Designing a minibinder for an Escherichia coli zonular occludens toxin domain protein

The surface this binder covers has two parts: the edge of a beta strand and, beside it, a largely hydrophobic helix face bordered by charged side chains. It belongs to a zonular occludens toxin domain-containing protein from Escherichia coli. All structures and binding effects here are computed, and none has been measured.

Target sequence: MAVYWVTGKMRNGKGLFCSMVAKQFYRRGHRIAANYPLDTEKMDPASSHPVTVLPSRPRPEDFRALGRGCDENEKERFGALFLDEVGTWLNGTSSGREYLEYYKWFVQSGKLGWDVYIQVQDESA

Starting binder, 63 residues: MSPEEMAELIERIIRKVDALGEGYTVIINTKGNVEILKKGEKVTADFLSEEIKEMVEKILKLM

Predicted complex (target, then binder):
Amino acid sequence: MAVYWVTGKMRNGKGLFCSMVAKQFYRRGHRIAANYPLDTEKMDPASSHPVTVLPSRPRPEDFRALGRGCDENEKERFGALFLDEVGTWLNGTSSGREYLEYYKWFVQSGKLGWDVYIQVQDESA
Amino acid sequence: MSPEEMAELIERIIRKVDALGEGYTVIINTKGNVEILKKGEKVTADFLSEEIKEMVEKILKLM
């Protein structure tokens, strides 16, 4: 299990990459979660299992409420969590204690059966 | 490369990364740079890095 930091311009690569990952594993029946809406009809119209949608600015308790991405014994069935606009809710305005709660969850996300994709906007000049 | 072939390549790469265990961070720049870290230290996974770079490059060509 890993945390993926996907950087670059939103339209030129990182959004497409995360969309292809989400589509591929949704079609395979993996648990999918995101803090932005996903179009399950475009990902796989034949699938009916739900996608978990977090608030756009998730709080630490929202991550704890996700539960496991997969059963402990079935890590090949990992969950995939997609996070966008991380700089708007993880940066600067979080209390030091709240920031540690985010960090604690991300460090342990692999043990909970999640691959995590963090989409970071690249400010190129 | 077809979108289906691209999706199968992506799946293969992610499953290979998952097989490394836990505690890995992968930094993907859509300009084609890939780094793999464990506990903040760079890890050499040469064949994996080449496959991830190829995957990212192919995604960029679809744009």

The binder's first strand pairs with target Val3, Trp5 and Thr7 through backbone hydrogen bonds, while its first helix lies across target Met20, Val21, Gln24 and Phe25. Each step makes one or more mutations in the incumbent, the best binder so far, and is judged against it.

What does G23I do in the loop leading into the binder's first strand? It scores far below the incumbent. Gly23 only grazes target Met1, and the isoleucine variant has no reliable docked position. Glycine allows backbone angles that a branched residue resists, so the loop may need that freedom.

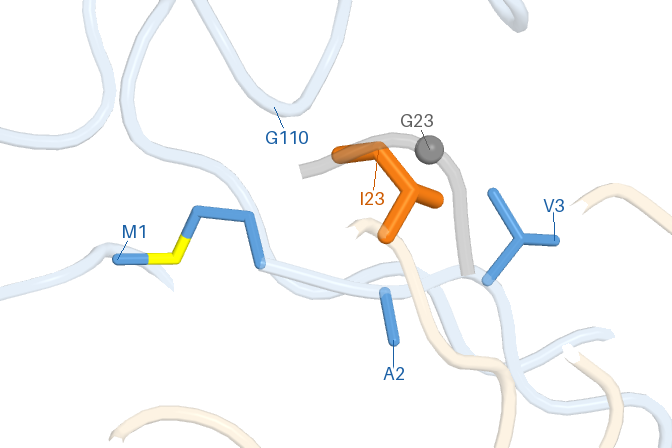
G23I laid onto the earlier design's pose, with the old residue gray, the new one orange, and target Met1, Ala2, Val3 and Gly110 blue. Here and below, any dashes link polar atoms that lie close in one sampled model; the text follows the consensus of the predictions, so the two can differ.

How does P3E + I59M fare, with one mutation in each binder helix? Predicted affinity is higher, and this becomes the incumbent. Pro3 merely brushed target Met20, whereas Glu3 forms a salt bridge with target Lys23. Ile59 had no lasting contact, but the longer Met59 reaches target Leu16. Both pairings make chemical sense, and this step cannot divide the credit.

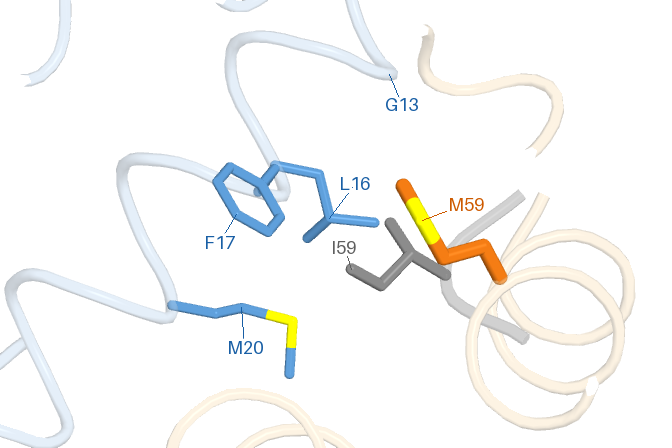
I59M with target Gly13, Leu16, Phe17 and Met20.

What follows from Y24K, on the binder's first strand? The modelled interaction gets much weaker. Tyr24 shares a backbone hydrogen bond with target Val3, and with lysine the complex cannot be placed with confidence. Lysine has the same backbone groups, so that contact alone does not explain the loss.

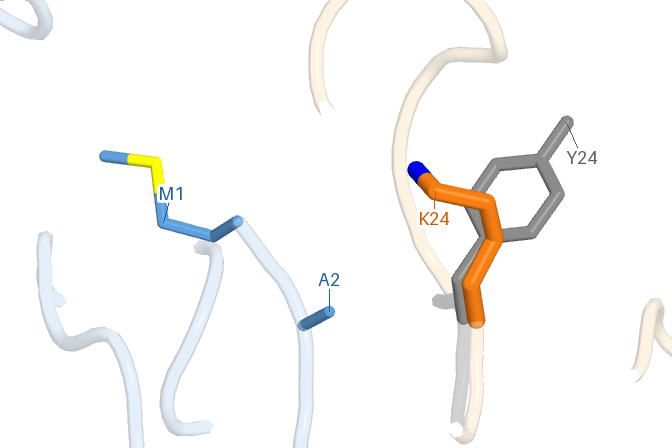
Y24K with target Met1 and Ala2.

And if the first helix changes as well, in M6F + Y24K? The pair also scores far below the incumbent. Binder Met6 had rested against target Met20, but again no dependable pose emerges. Since Y24K does this by itself, we learn little about phenylalanine at position 6.

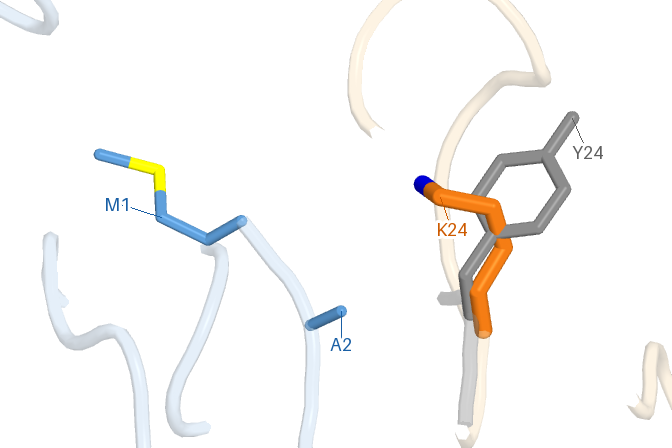
Y24K, from M6F + Y24K, with target Met1 and Ala2.

What comes of adding one methyl group to the binder's loop with G21A? It is predicted to diminish binding. Gly21's backbone hydrogen bond to target Met1 disappears and the binder shifts, losing the bridge from its Glu3 to target Lys23 and the packing of its Ile10 on target Met20. New contacts with target Thr7, Asn91 and Asp122 do not compensate. This loop position, too, may need glycine's flexibility.

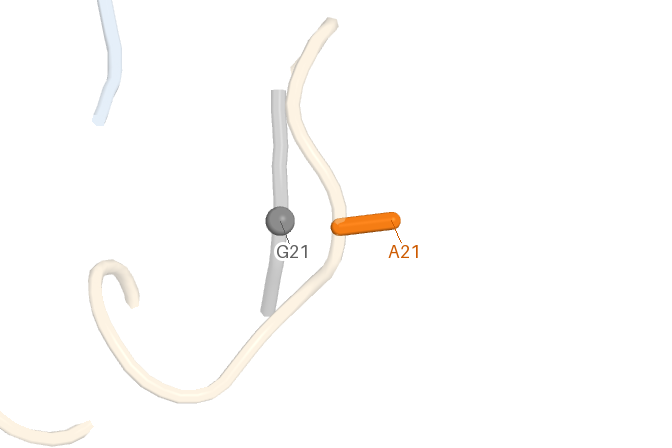
G21A, with no target residue close enough to draw.

Binder Asp18 lies late in the first helix, so what does the neutral D18M bring? Predicted affinity is far lower. The aspartate lies against target Phe78 and near target Asp115, a like charge whose removal might seem helpful. Yet the methionine variant finds no convincing pose, a result the contacts leave unexplained.

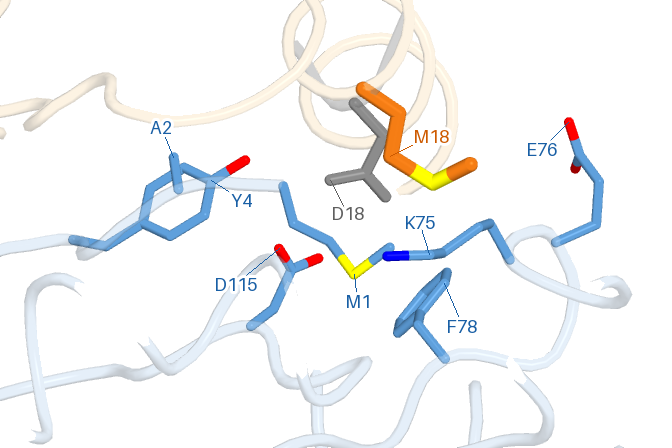
D18M with target Met1, Tyr4, Lys75, Glu76, Phe78 and Asp115.

How does a ring at that position do, in A7V + D18Y? This combination is predicted to diminish binding sharply. Val7 keeps alanine's contact with target Gln24 and adds a backbone hydrogen bond to it, while Tyr18 leans on target Met1, Lys75 and Glu76. The binder's strand gains packing, but its Ile14 loses target Tyr4 and Tyr117. Larger side chains may unseat the helix, though neither mutation is isolated here.

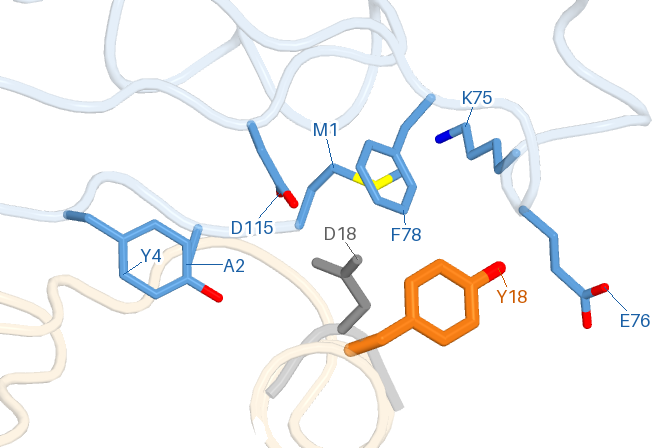
D18Y with target Met1, Tyr4, Lys75, Glu76, Phe78 and Asp115.

What about a hydrophobic replacement on the strand, Y24M? The modelled interaction becomes far weaker. The pose is too uncertain to show whether the backbone bond to target Val3 survives. Lysine's charge is therefore unlikely to be the whole problem at binder position 24, and the tyrosine ring may help hold the binder in shape.

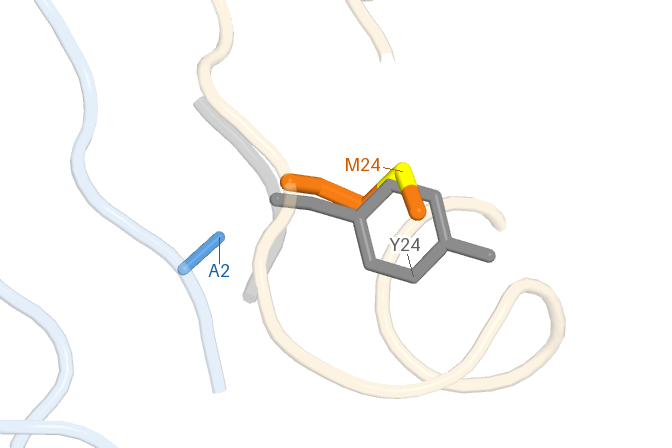
Y24M with target Ala2.

Where does M6I + Y24M land? Far below the incumbent in score. This time there is a pose: Ile6 still meets target Met20, and Met24 keeps the backbone bond to target Val3. However, binder Glu11 loses target Gln24 and Phe25, and binder Ile14 loses target Tyr4. Mutated residues can keep their own contacts while others give way.

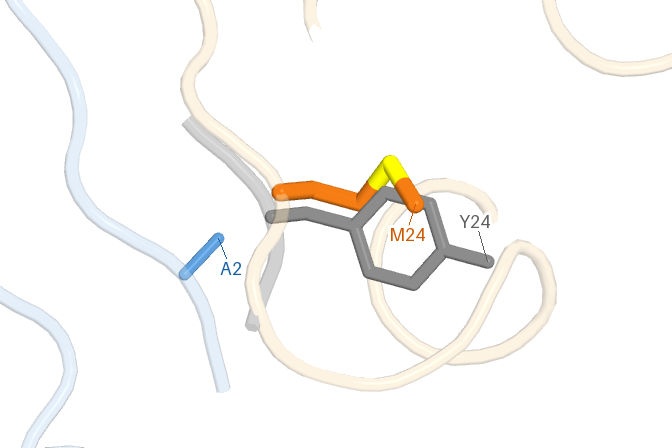
Y24M, from M6I + Y24M, with target Ala2.

What happens with I14M, which swaps one hydrophobic residue for another in the first helix? Predicted affinity drops a long way. Binder Ile14 nestles among target Tyr4, Phe25 and Tyr117, and methionine yields no trustworthy complex. This aromatic pocket seems to want a compact, branched shape as well as hydrophobicity.

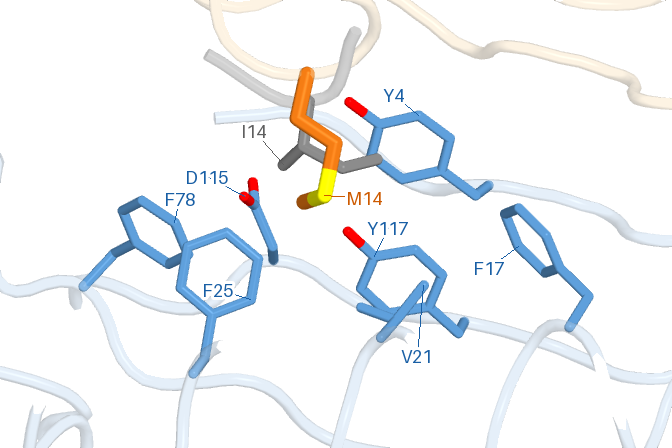
I14M with target Tyr4, Phe25, Phe78 and Tyr117.

How does the same helix respond to a little extra bulk in A7V + V17I? The modelled interaction gets weaker. Val7 adds target Met20 to alanine's contact with target Gln24, and Ile17 touches target Tyr4 just as valine did. Slight crowding is possible, but the contacts show no clear cause or culprit.

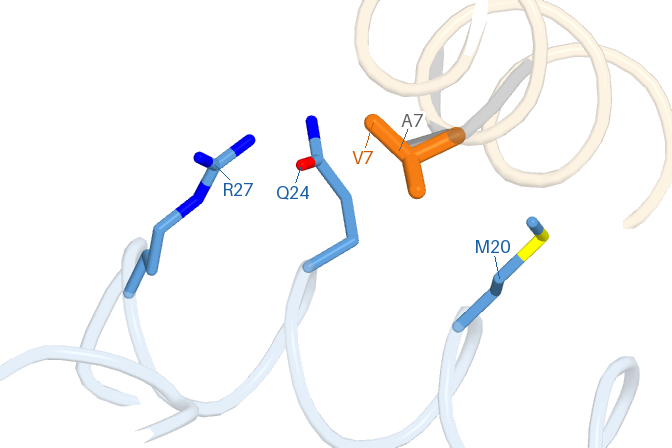
A7V with target Met20, Gln24 and Arg27.

What is the effect of I10L + Y24M, spanning helix and strand? It is predicted to diminish binding greatly. Binder Ile10 had sat against target Phe17, Met20 and Val21, and the variant has no settled pose. Y24M alone gives the same result, so leucine cannot be judged.

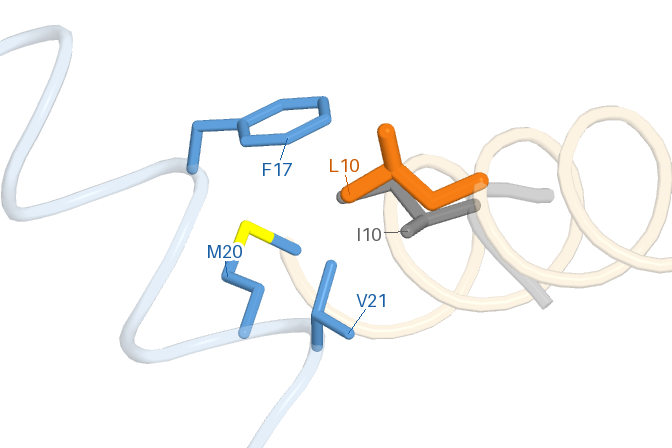
I10L with target Phe17, Met20 and Val21.

What does V56I do in the binder's second helix? It scores far above the incumbent and takes its place. Neither valine nor isoleucine makes a persistent target contact here, so direct contacts cannot account for the gain. The extra carbon may improve packing within the binder and steady its binding face.

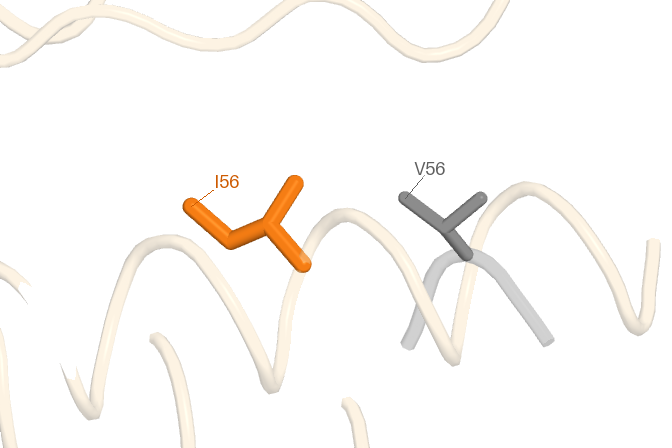
V56I, with the old binder laid onto the new pose and no target residue near enough to draw.

How does E4D + I28Y compare, shortening an acid in the first helix and enlarging a strand residue? Its predicted affinity is much lower. Asp4 keeps glutamate's salt bridge to target Arg27 and adds one to target Lys23. Tyr28 retains the hydrogen bonds to target Trp5 and Thr7 and the packing on target Phe17. Other contacts rearrange, however, with binder Ile14 leaving target Tyr4 and Phe78. The ring may push the helix aside, though the two mutations are not separated.

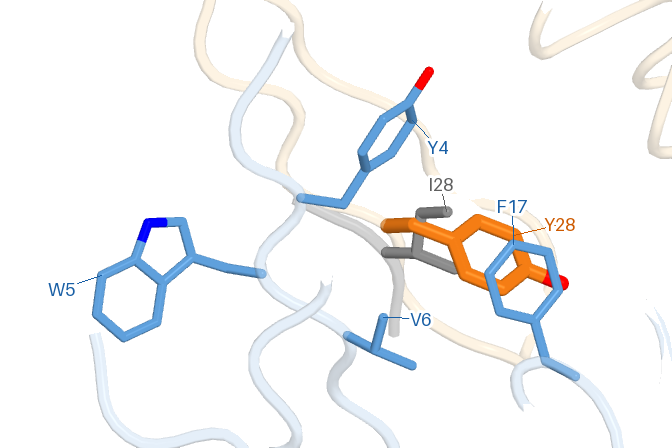
I28Y with target Tyr4, Trp5, Val6 and Phe17.

What about shortening the neighbouring acid with E3D? The score is essentially unchanged, and the incumbent stays. Asp3 loses the salt bridge to target Lys23 and only skims target Met20. That bridge appears dispensable, which hints, without proving it, that Met59 mattered more in the earlier pair.

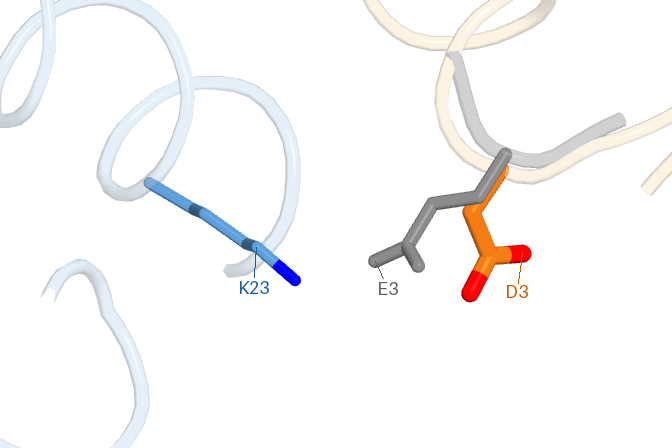
E3D with target Lys23.

What if two acids leave the first helix, in E3Q + E11A? The modelled interaction weakens greatly. Gln3 makes no bridge to target Lys23. Ala11 touches target Gln24 and Phe25, but lacks glutamate's hydrogen bond to Gln24 and salt bridge to target Arg28. Because E3D gave up the Lys23 bridge harmlessly, position 11 is the likelier cause.

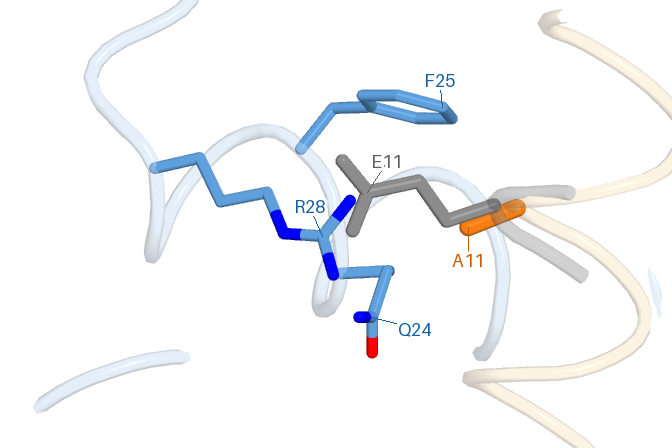
E11A with target Gln24, Phe25 and Arg28.

How does I28T, a polar residue of similar branching, do on the strand? It scores far below the incumbent. Binder Ile28 combines strand pairing at target Trp5 and Thr7 with packing on target Phe17, and threonine leaves the pose unresolved. Given the tyrosine variant as well, the site probably prefers a medium-sized aliphatic side chain.

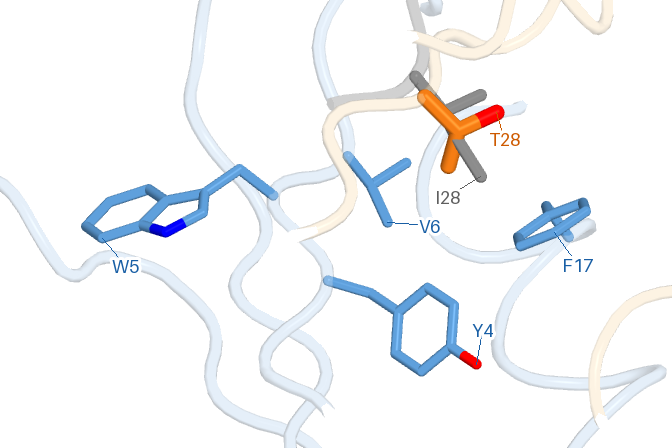
I28T with target Tyr4, Trp5, Val6 and Phe17.

What results from E11G + K31L, in the first helix and the loop after the strand? Predicted affinity falls steeply. Gly11 hardly reaches target Gln24 and Phe25, and the Arg28 bridge is gone. Binder Arg15 loses its hydrogen bond to the backbone of target Glu76 and lies near the like-charged target Arg28. Position 31 only trades a faint contact with target Asn12 for one with target Lys9. Suspicion again falls on losing Glu11, and glycine may also loosen the helix.

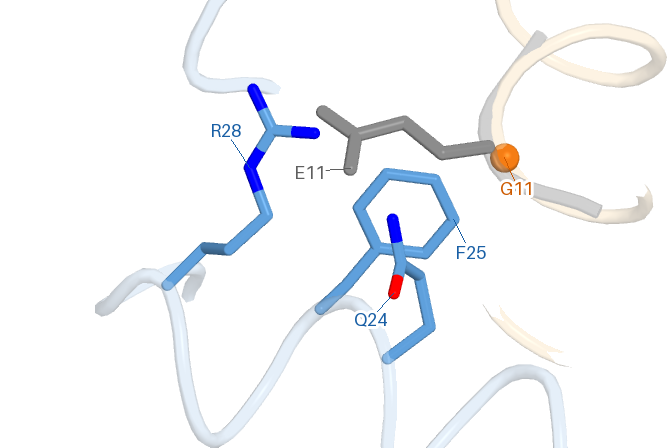
E11G with target Gln24, Phe25 and Arg28.

And what does a positive charge do in the first helix, with I14K? It is predicted to diminish binding severely. Lys14 forms a salt bridge with target Asp115 and still touches target Phe25 and Phe78, but gives up target Tyr4 and Tyr117. Binder Glu4 also loses its bridge to target Arg27. Like methionine, lysine is long and unbranched, and its ion pair apparently cannot replace isoleucine's fit.

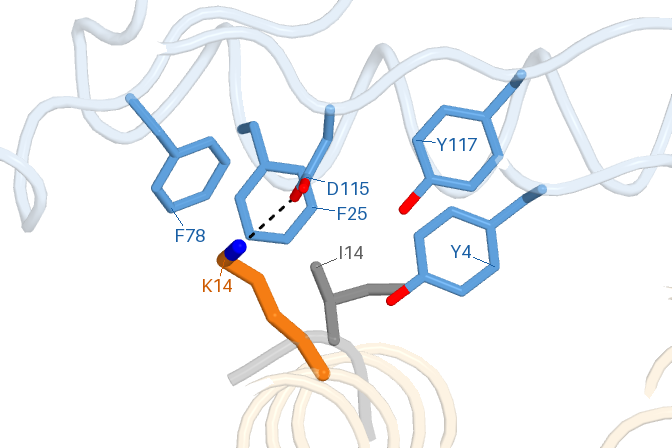
I14K with target Tyr4, Phe25, Phe78, Asp115 and Tyr117.

The best design overall carries P3E + I59M + V56I. It scores far above the starting binder, and its interface is modelled with confidence.

Final binder: MSEEEMAELIERIIRKVDALGEGYTVIINTKGNVEILKKGEKVTADFLSEEIKEMIEKMLKLM

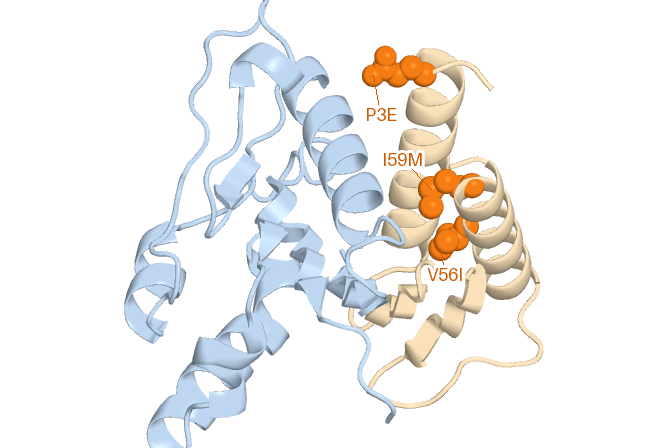
The final complex, with the target pale blue, the binder pale orange and the side chains that differ from the start as orange spheres.

The predictions favor a binder whose Tyr24, Val26, Ile28 and Thr30 pair along target Val3, Trp5 and Thr7, with hydrophobic side chains covering the adjoining surface. Binder Ile14 suits the pocket of target Tyr4, Phe25, Phe78 and Tyr117. Binder Met6 and Ile10 cover target Met20, while binder Ile28 and Met59 meet target Phe17 in the final model. Along the charged border, binder Glu11, facing target Gln24 and Arg28, looks most worth keeping, whereas position 3 accepts either acid.

The predictions also favor features that direct contacts explain poorly: isoleucine at binder position 56, tyrosine at 24, aspartate at 18, and glycine at 21 and 23. They argue against long flexible chains at 14, a polar or bulky residue at 28, and gaining a salt bridge at the cost of packing in the aromatic pocket.